Biochemist: A leucine sits right after a cysteine in a loop of our target, a (2Fe-2S) ferredoxin domain-containing protein from Rhodopseudomonas. How does our 69-residue minibinder meet it?

Target sequence: MLICGKCLSKIDGGKKLKQALKAELKRAAAARGGKRPKLVTTSCLGICPKRAVVTASAGTLAWGEYVLVEDRAAANSASKLLDA

Starting binder: SRNQVLELFQSFAKFLVEEAKTNKDKKKLKEIVKEKFEEYAEKFKRAGLSEEEVKKFFEVFIEMVDEML

This is the structural model for those sequences.
């Protein structure tokens, strides 16, 4: 899975958001009988939302889609990344 | 330019998705990713990415193999 490092640095509380997403990925993956996917921090892709963090998984990229993680949306975003 | 980076990233993602449809051997698919990504790594650098930034994108695509298979 991908998470944009530039997006993380631009938002207040980006470290807490990343940790919340990791925790939700672990919980949701375990509920599906799997292990938590690795979350790789990358440079900017050029998708630069003002108040969200760009993420992607193999599943979302298969559809040409990105998940924009907003504050308080870690659980919904984890499901989108896992279930694509 | 940043448009070039996104286009290169999406192009490689499409390549990998198509390859995974017919190749279900995780080790073999990772080898294919490594070989094809060597070509893309130069394109990413010409688009302005550092060696370290390119390595992170390579890590993403290797991780995608584990997610798909």
């Amino acid at each position: 899975m991908l998470i944009c490092g530039k997006c993380l640095s631009k938002i207040d509380g980006g470290k807490k958001l990343k940790q919340a997403l990791k925790a939700e990925l672990k919980r949701a993956a375990a509920a599906r009988g799997g292990k938590r996917p690795k979350l790789v921090t990358t440079s900017c892709l050029g998708i630069c939302p003002k108040r969200a963090v760009v993420t992607a998984s193999a599943g979302t990229l298969a559809w040409g889609e990105y998940v924009l993680v907003e504050d308080r949306a870690a659980a919904n975003s984890a499901s989108k990344l896992l279930d694509a | 330019s940043r448009n070039q980076v996104l286009e290169l990233f999406q192009s490689f993602a499409k390549f990998l998705v198509e390859e995974a449809k017919t190749n279900k051997d995780k080790k073999k698919l990772k080898e294919i990713v490594k070989e094809k990504f060597e070509e893309y790594a130069e394109k990413f650098k010409r688009a302005g990415l550092s060696e370290e930034e390119v390595k992170k994108f390579f890590e993403v695509f290797i991780e995608m193999v584990d997610e798909m298979l």

Structural biologist: That is target L45, contacted by L6 and F9 from the binder's first helix and F57 from its third. Every structure here, and every gain, loss or lack of change, is a computed estimate rather than a measurement. Each design is built on and compared with the incumbent, the best so far, and only an improvement is carried forward.

Biochemist: What does M64D do?

Structural biologist: M64, in the binder's third helix, rests against target A58 and L61. Predicted affinity falls sharply, and no reliable binding pose emerges. Aspartate probably puts a charge where this nonpolar patch cannot compensate for it.

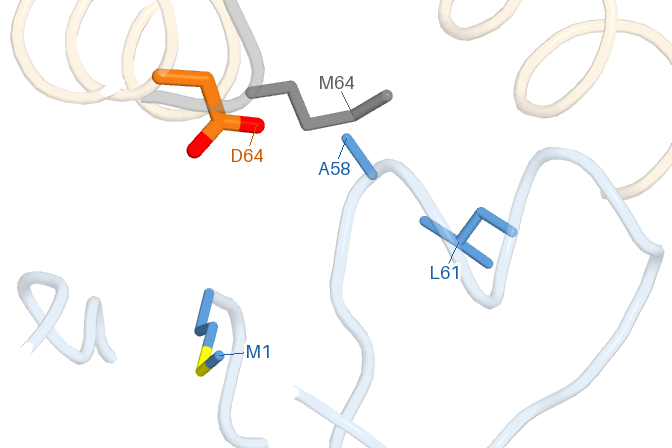
M64D near target M1, A58 and L61, with the old side chain gray, the new one orange and target residues blue. Dashes in these pictures mark polar contacts in a single prediction; only those that persist from model to model count as bonds in the text.

Biochemist: And R2N/E63Y?

Structural biologist: Binder R2 hydrogen-bonds to the backbone of target C44 and touches target G46, while binder E63 bonds to the backbone of target K38. Predicted affinity decreases. The asparagine retains only G46, and the tyrosine bonds to K38 and reaches target V40. Their effects cannot be separated here.

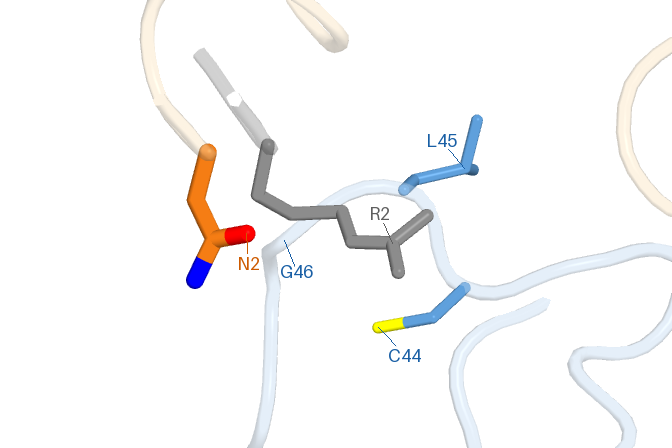
R2N beside target C44, L45 and G46.

Biochemist: What about E63Q?

Structural biologist: The glutamate lies against target K38 as well as bonding to it. The predicted loss is large. Glutamine keeps the contact without the bond, and binder Q10 and K56 lose their links to target Y66 and T42. Those distant changes may contribute, but their cause is unclear.

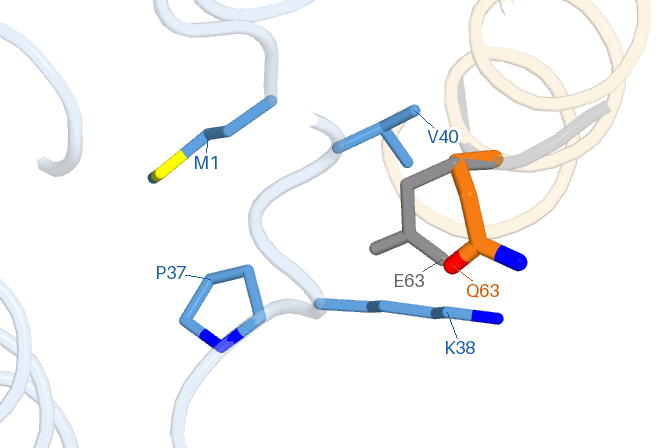
E63Q with target M1, P37, K38 and V40.

Biochemist: How does Q10F/K56S fare?

Structural biologist: Binder Q10, in the first helix, hydrogen-bonds to target Y66, and binder K56, in the third, leans on target T42. The modelled interaction gets much weaker, with no dependable pose. Phenylalanine cannot make that bond and serine has little reach, so either could be responsible.

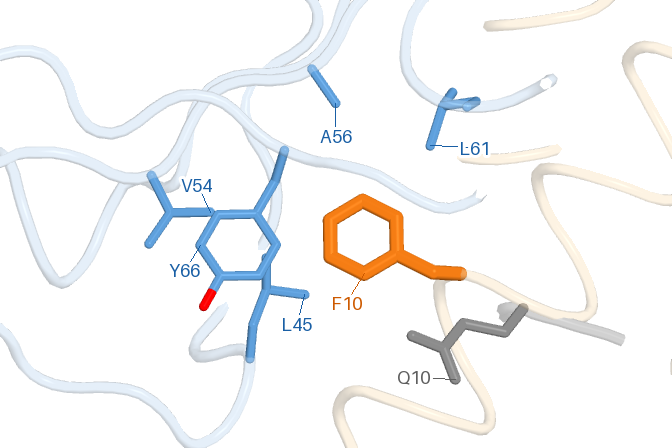
Q10F among target L45, V54, A56, L61 and Y66.

Biochemist: And V5E/Q10L?

Structural biologist: Binder V5 only grazes target C44, and Q10 has its bond to target Y66. Predicted affinity drops steeply, leaving the binder's placement uncertain. The cause could be the missing polar group, a new charge near the target loop, or both.

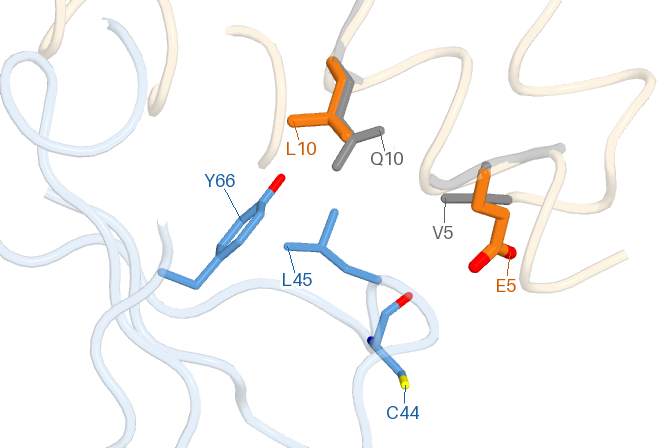
V5E/Q10L laid onto the incumbent's pose, with target C44, L45 and Y66.

Biochemist: What happens with E53D?

Structural biologist: E53, in the binder's third helix, touches target S43. Predicted affinity rises, making this the incumbent. Aspartate keeps that contact, while binder M68 eases away from target A58. A shorter acid may sit more comfortably against the loop, though the contacts do not explain the gain.

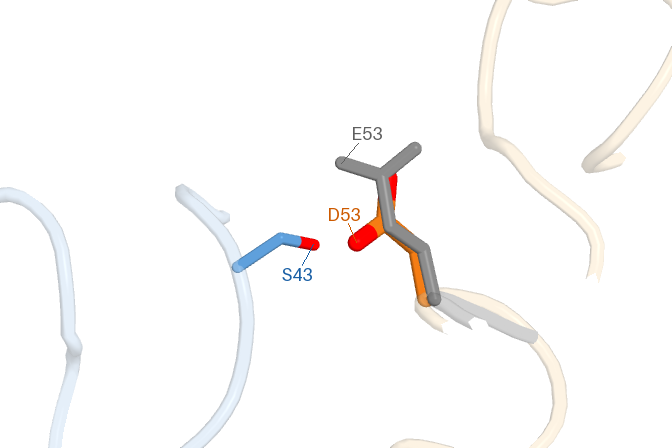
E53D next to target S43.

Biochemist: What of E59K/M68L?

Structural biologist: On the third helix, binder E59 contacts target V40, and binder M68 now just brushes target A58. This gives a predicted loss. Leucine restores contact with A58, but lysine scarcely reaches V40. The charge reversal might be the cost, although neither mutation is isolated.

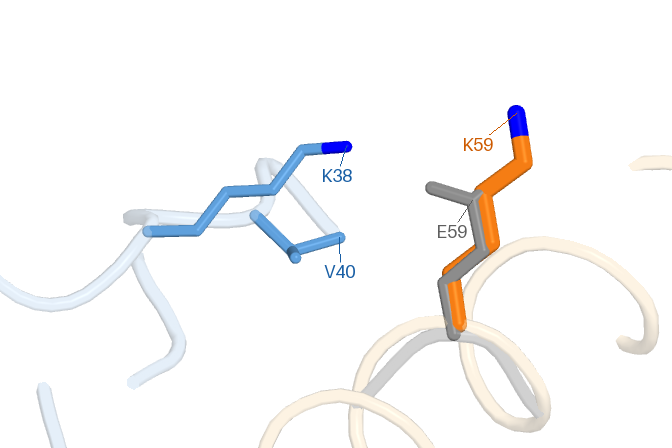
E59K near target K38 and V40.

Biochemist: And E59L/V60H?

Structural biologist: Both original residues touch target V40, and the valine also meets target L2. Predicted affinity decreases greatly, and the complex has no convincing arrangement. Histidine may be too bulky and polar for that hydrophobic spot, though E59L could share the blame.

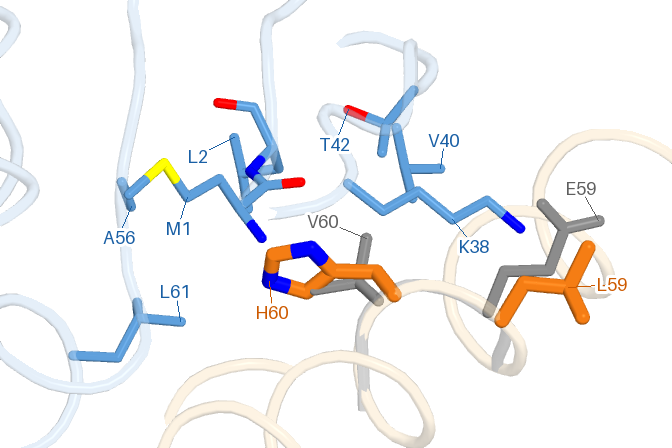
E59L/V60H laid onto the incumbent's pose, with target M1, L2, K38, V40, T42, A56 and L61.

Biochemist: How about E67D?

Structural biologist: E67, near the binder's end, hydrogen-bonds to the backbones of target M1 and A58. The modelled interaction gets weaker. Aspartate makes neither bond and only skims those residues and target P37. Since the charge is unchanged, reach is probably what matters.

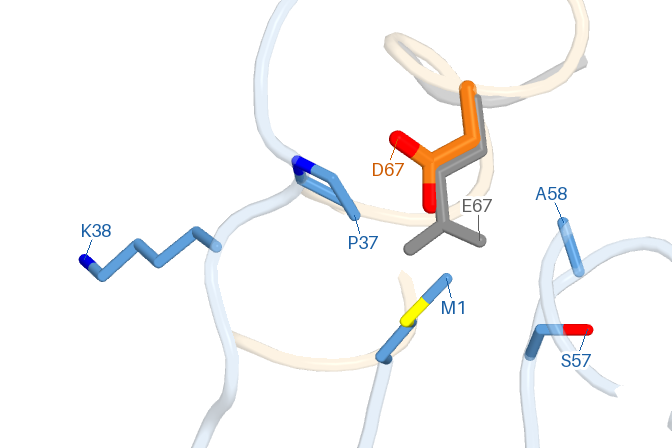
E67D with target M1, P37, K38, S57 and A58.

Biochemist: What does F57N/E67Y give?

Structural biologist: Binder F57 lies on target T42 and L45, and E67 makes those backbone bonds. There is a large predicted loss, without a trustworthy pose. The pair plausibly gives up a hydrophobic anchor and a polar one together.

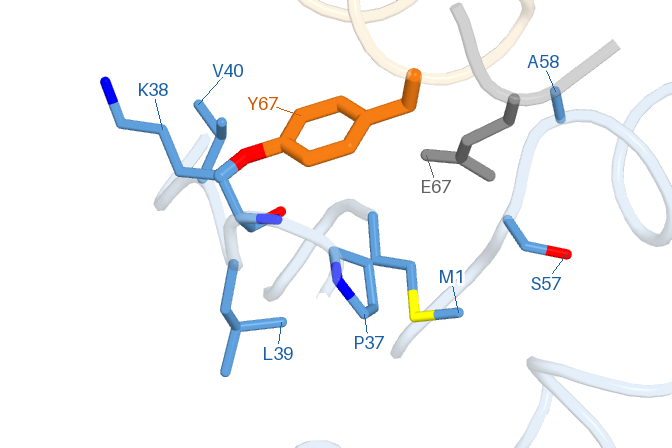
E67Y among target M1, P37, K38, L39, V40, S57 and A58.

Biochemist: And E63Y without R2N?

Structural biologist: Binder E63 still bonds to the backbone of target K38. Predicted affinity falls a long way, and no pose is credible. The ring may be hard to accommodate, but it does find a place in the earlier pair, so that explanation is tentative.

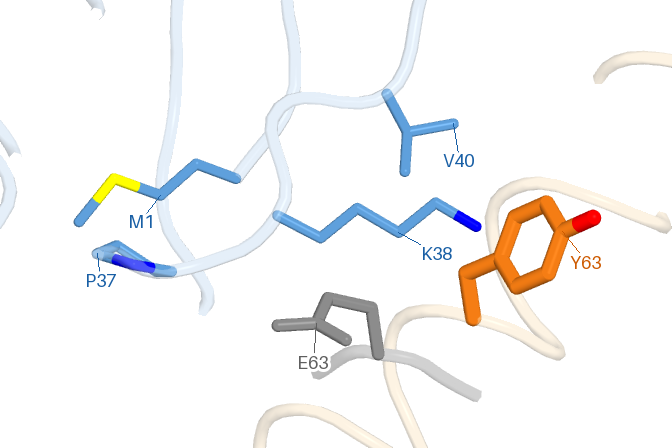
E63Y beside target M1, P37, K38 and V40.

Biochemist: What comes of R2N/V60A?

Structural biologist: In the incumbent, binder R2 only grazes target L45 and G46, while V60 sits against target L2 and V40. Predicted affinity increases, so both mutations join E53D in a new incumbent. Asparagine settles on G46, and alanine keeps the valine's partners. Binder V5 now contacts target L45, binder L6 forms a backbone-to-backbone hydrogen bond with that leucine, and binder F9 reaches target Y66. Smaller side chains may let the helices seat more closely, but neither mutation earns the credit alone.

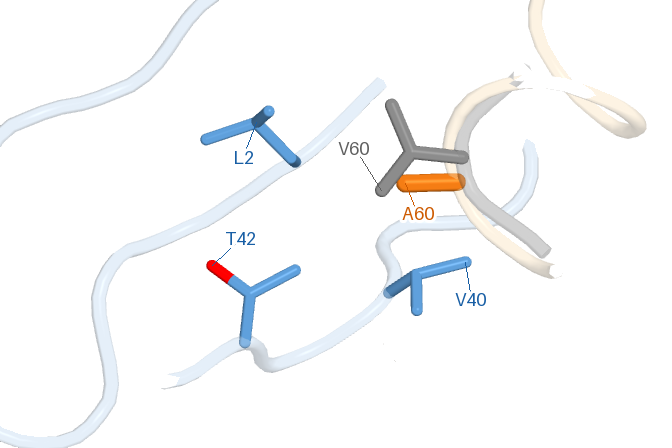
V60A facing target L2, V40 and T42.

Biochemist: And F57Y?

Structural biologist: The phenylalanine rests on target T42 and L45. The modelled interaction becomes far weaker. Tyrosine keeps both contacts and adds a hydrogen bond to target S43, yet the newly gained links to L45 vanish and binder F9 leaves target L2. Accommodating the hydroxyl seems to disturb the first helix's fit.

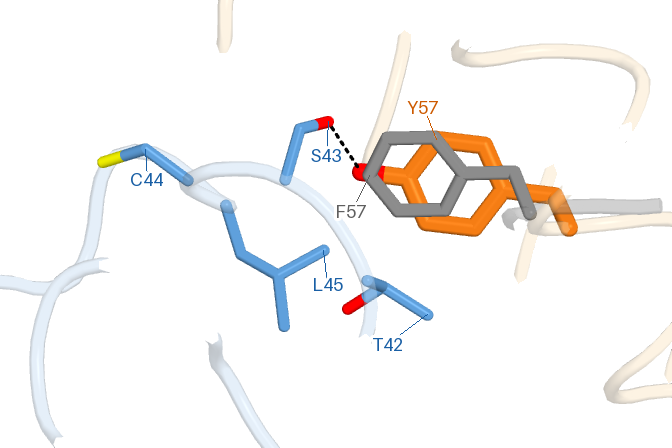
F57Y against target T42, S43, C44 and L45.

Biochemist: What about E63A?

Structural biologist: This replaces the glutamate bonded to target K38. Predicted affinity is essentially unchanged, so the incumbent stays. Alanine touches K38 without bonding, and binder E59 regains a contact with target V40. The bond therefore looks dispensable here, and its loss alone is unlikely to explain the glutamine and tyrosine results.

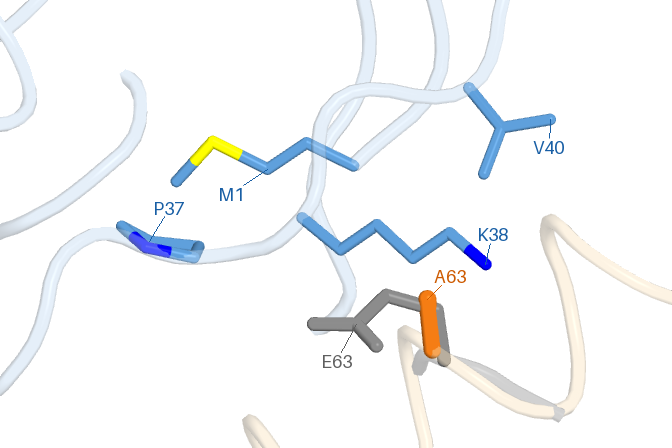
E63A near target M1, P37, K38 and V40.

Biochemist: How does A60E/E63R do?

Structural biologist: Binder A60 nestles against target L2 and V40, with E63 on target K38. The predicted loss is large. The binder adopts a different pose, its new glutamate bonding to the backbones of target M1 and A58 and its arginine touching target P37. A charge may be unwelcome in the alanine's nonpolar niche, though arginine could also drive the shift.

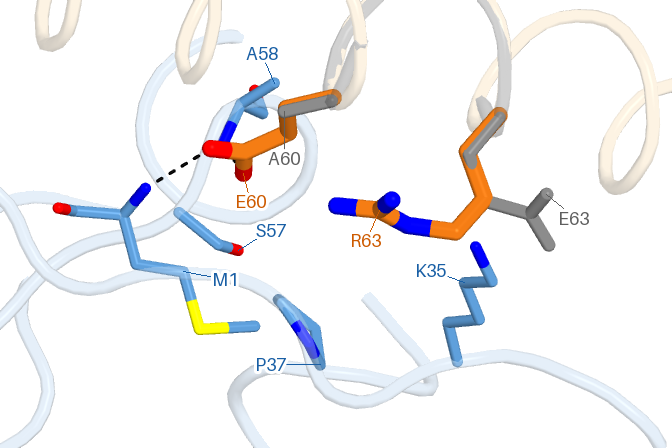
A60E/E63R with the old binder laid onto the new pose, showing target M1, K35, P37, S57 and A58.

Biochemist: And E67R?

Structural biologist: The glutamate holds the backbones of target M1 and A58. Predicted affinity plunges, and the binder cannot be placed with confidence. Arginine donates hydrogen bonds where glutamate accepts them, so it probably cannot serve the same backbone groups.

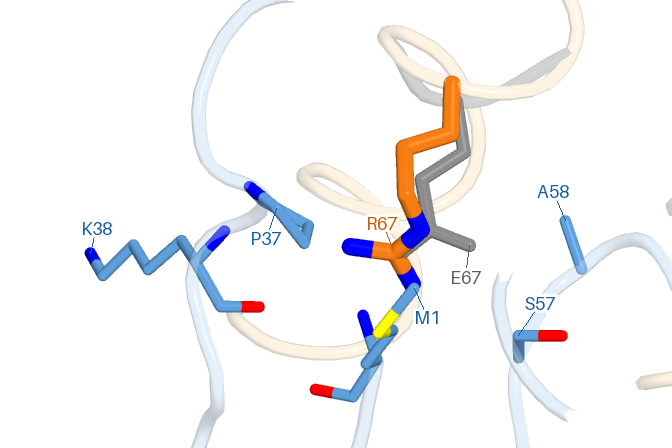
E67R laid onto the incumbent's pose, with target M1, P37, K38, S57 and A58.

Biochemist: What happens with F9L/F57Y?

Structural biologist: Binder F9 spans target L2, L45, L61 and Y66, while binder F57 covers target T42 and L45. Predicted affinity decreases. Leucine loses L2 and hardly reaches the other partners; tyrosine keeps its position's contacts and adds L2. Binder L6 again loses its backbone bond. The loss is milder than with F57Y alone, so the smaller leucine may partly make room for tyrosine.

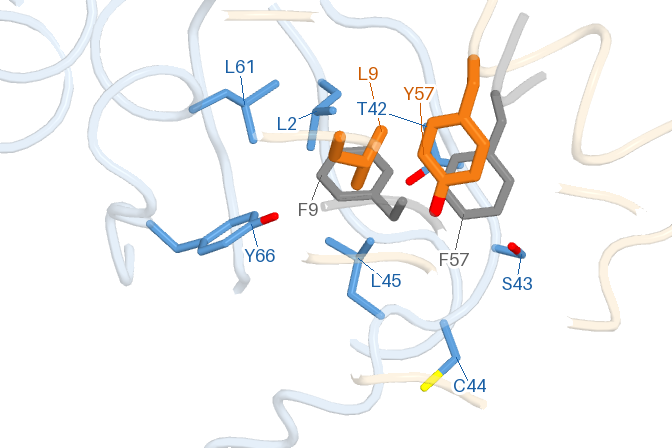
F9L/F57Y among target L2, T42, S43, C44, L45, L61 and Y66.

Biochemist: Which design is best overall?

Structural biologist: R2N/E53D/V60A, which has a confidently modelled interface and higher predicted affinity than the start.

Final binder: SNNQVLELFQSFAKFLVEEAKTNKDKKKLKEIVKEKFEEYAEKFKRAGLSEEDVKKFFEAFIEMVDEML

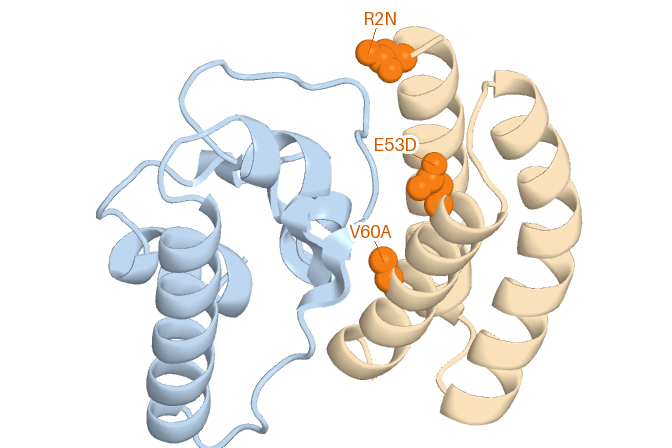
The final complex, with the target pale blue, the binder pale orange and the R2N/E53D/V60A side chains as orange spheres.

Biochemist: So what does this target want from a binder?

Structural biologist: The predictions favor a hydrophobic center, with binder V5, L6, F9 and F57 around target L45, and binder M64 against target A58 and L61. Beside it, they favor glutamate at binder position 67, long enough to bond to the backbones of target M1 and A58. Compact residues suit other binder positions: aspartate at 53, and asparagine at 2 together with alanine at 60. Position 63 accepts glutamate or alanine, but does poorly with glutamine or tyrosine.

They argue against aspartate at 64, tyrosine at 57, and a shorter or positive side chain at 67. Bulky polar residues at 60 and hydrophobic replacements for binder Q10 also look best avoided, though that evidence comes only from paired mutations.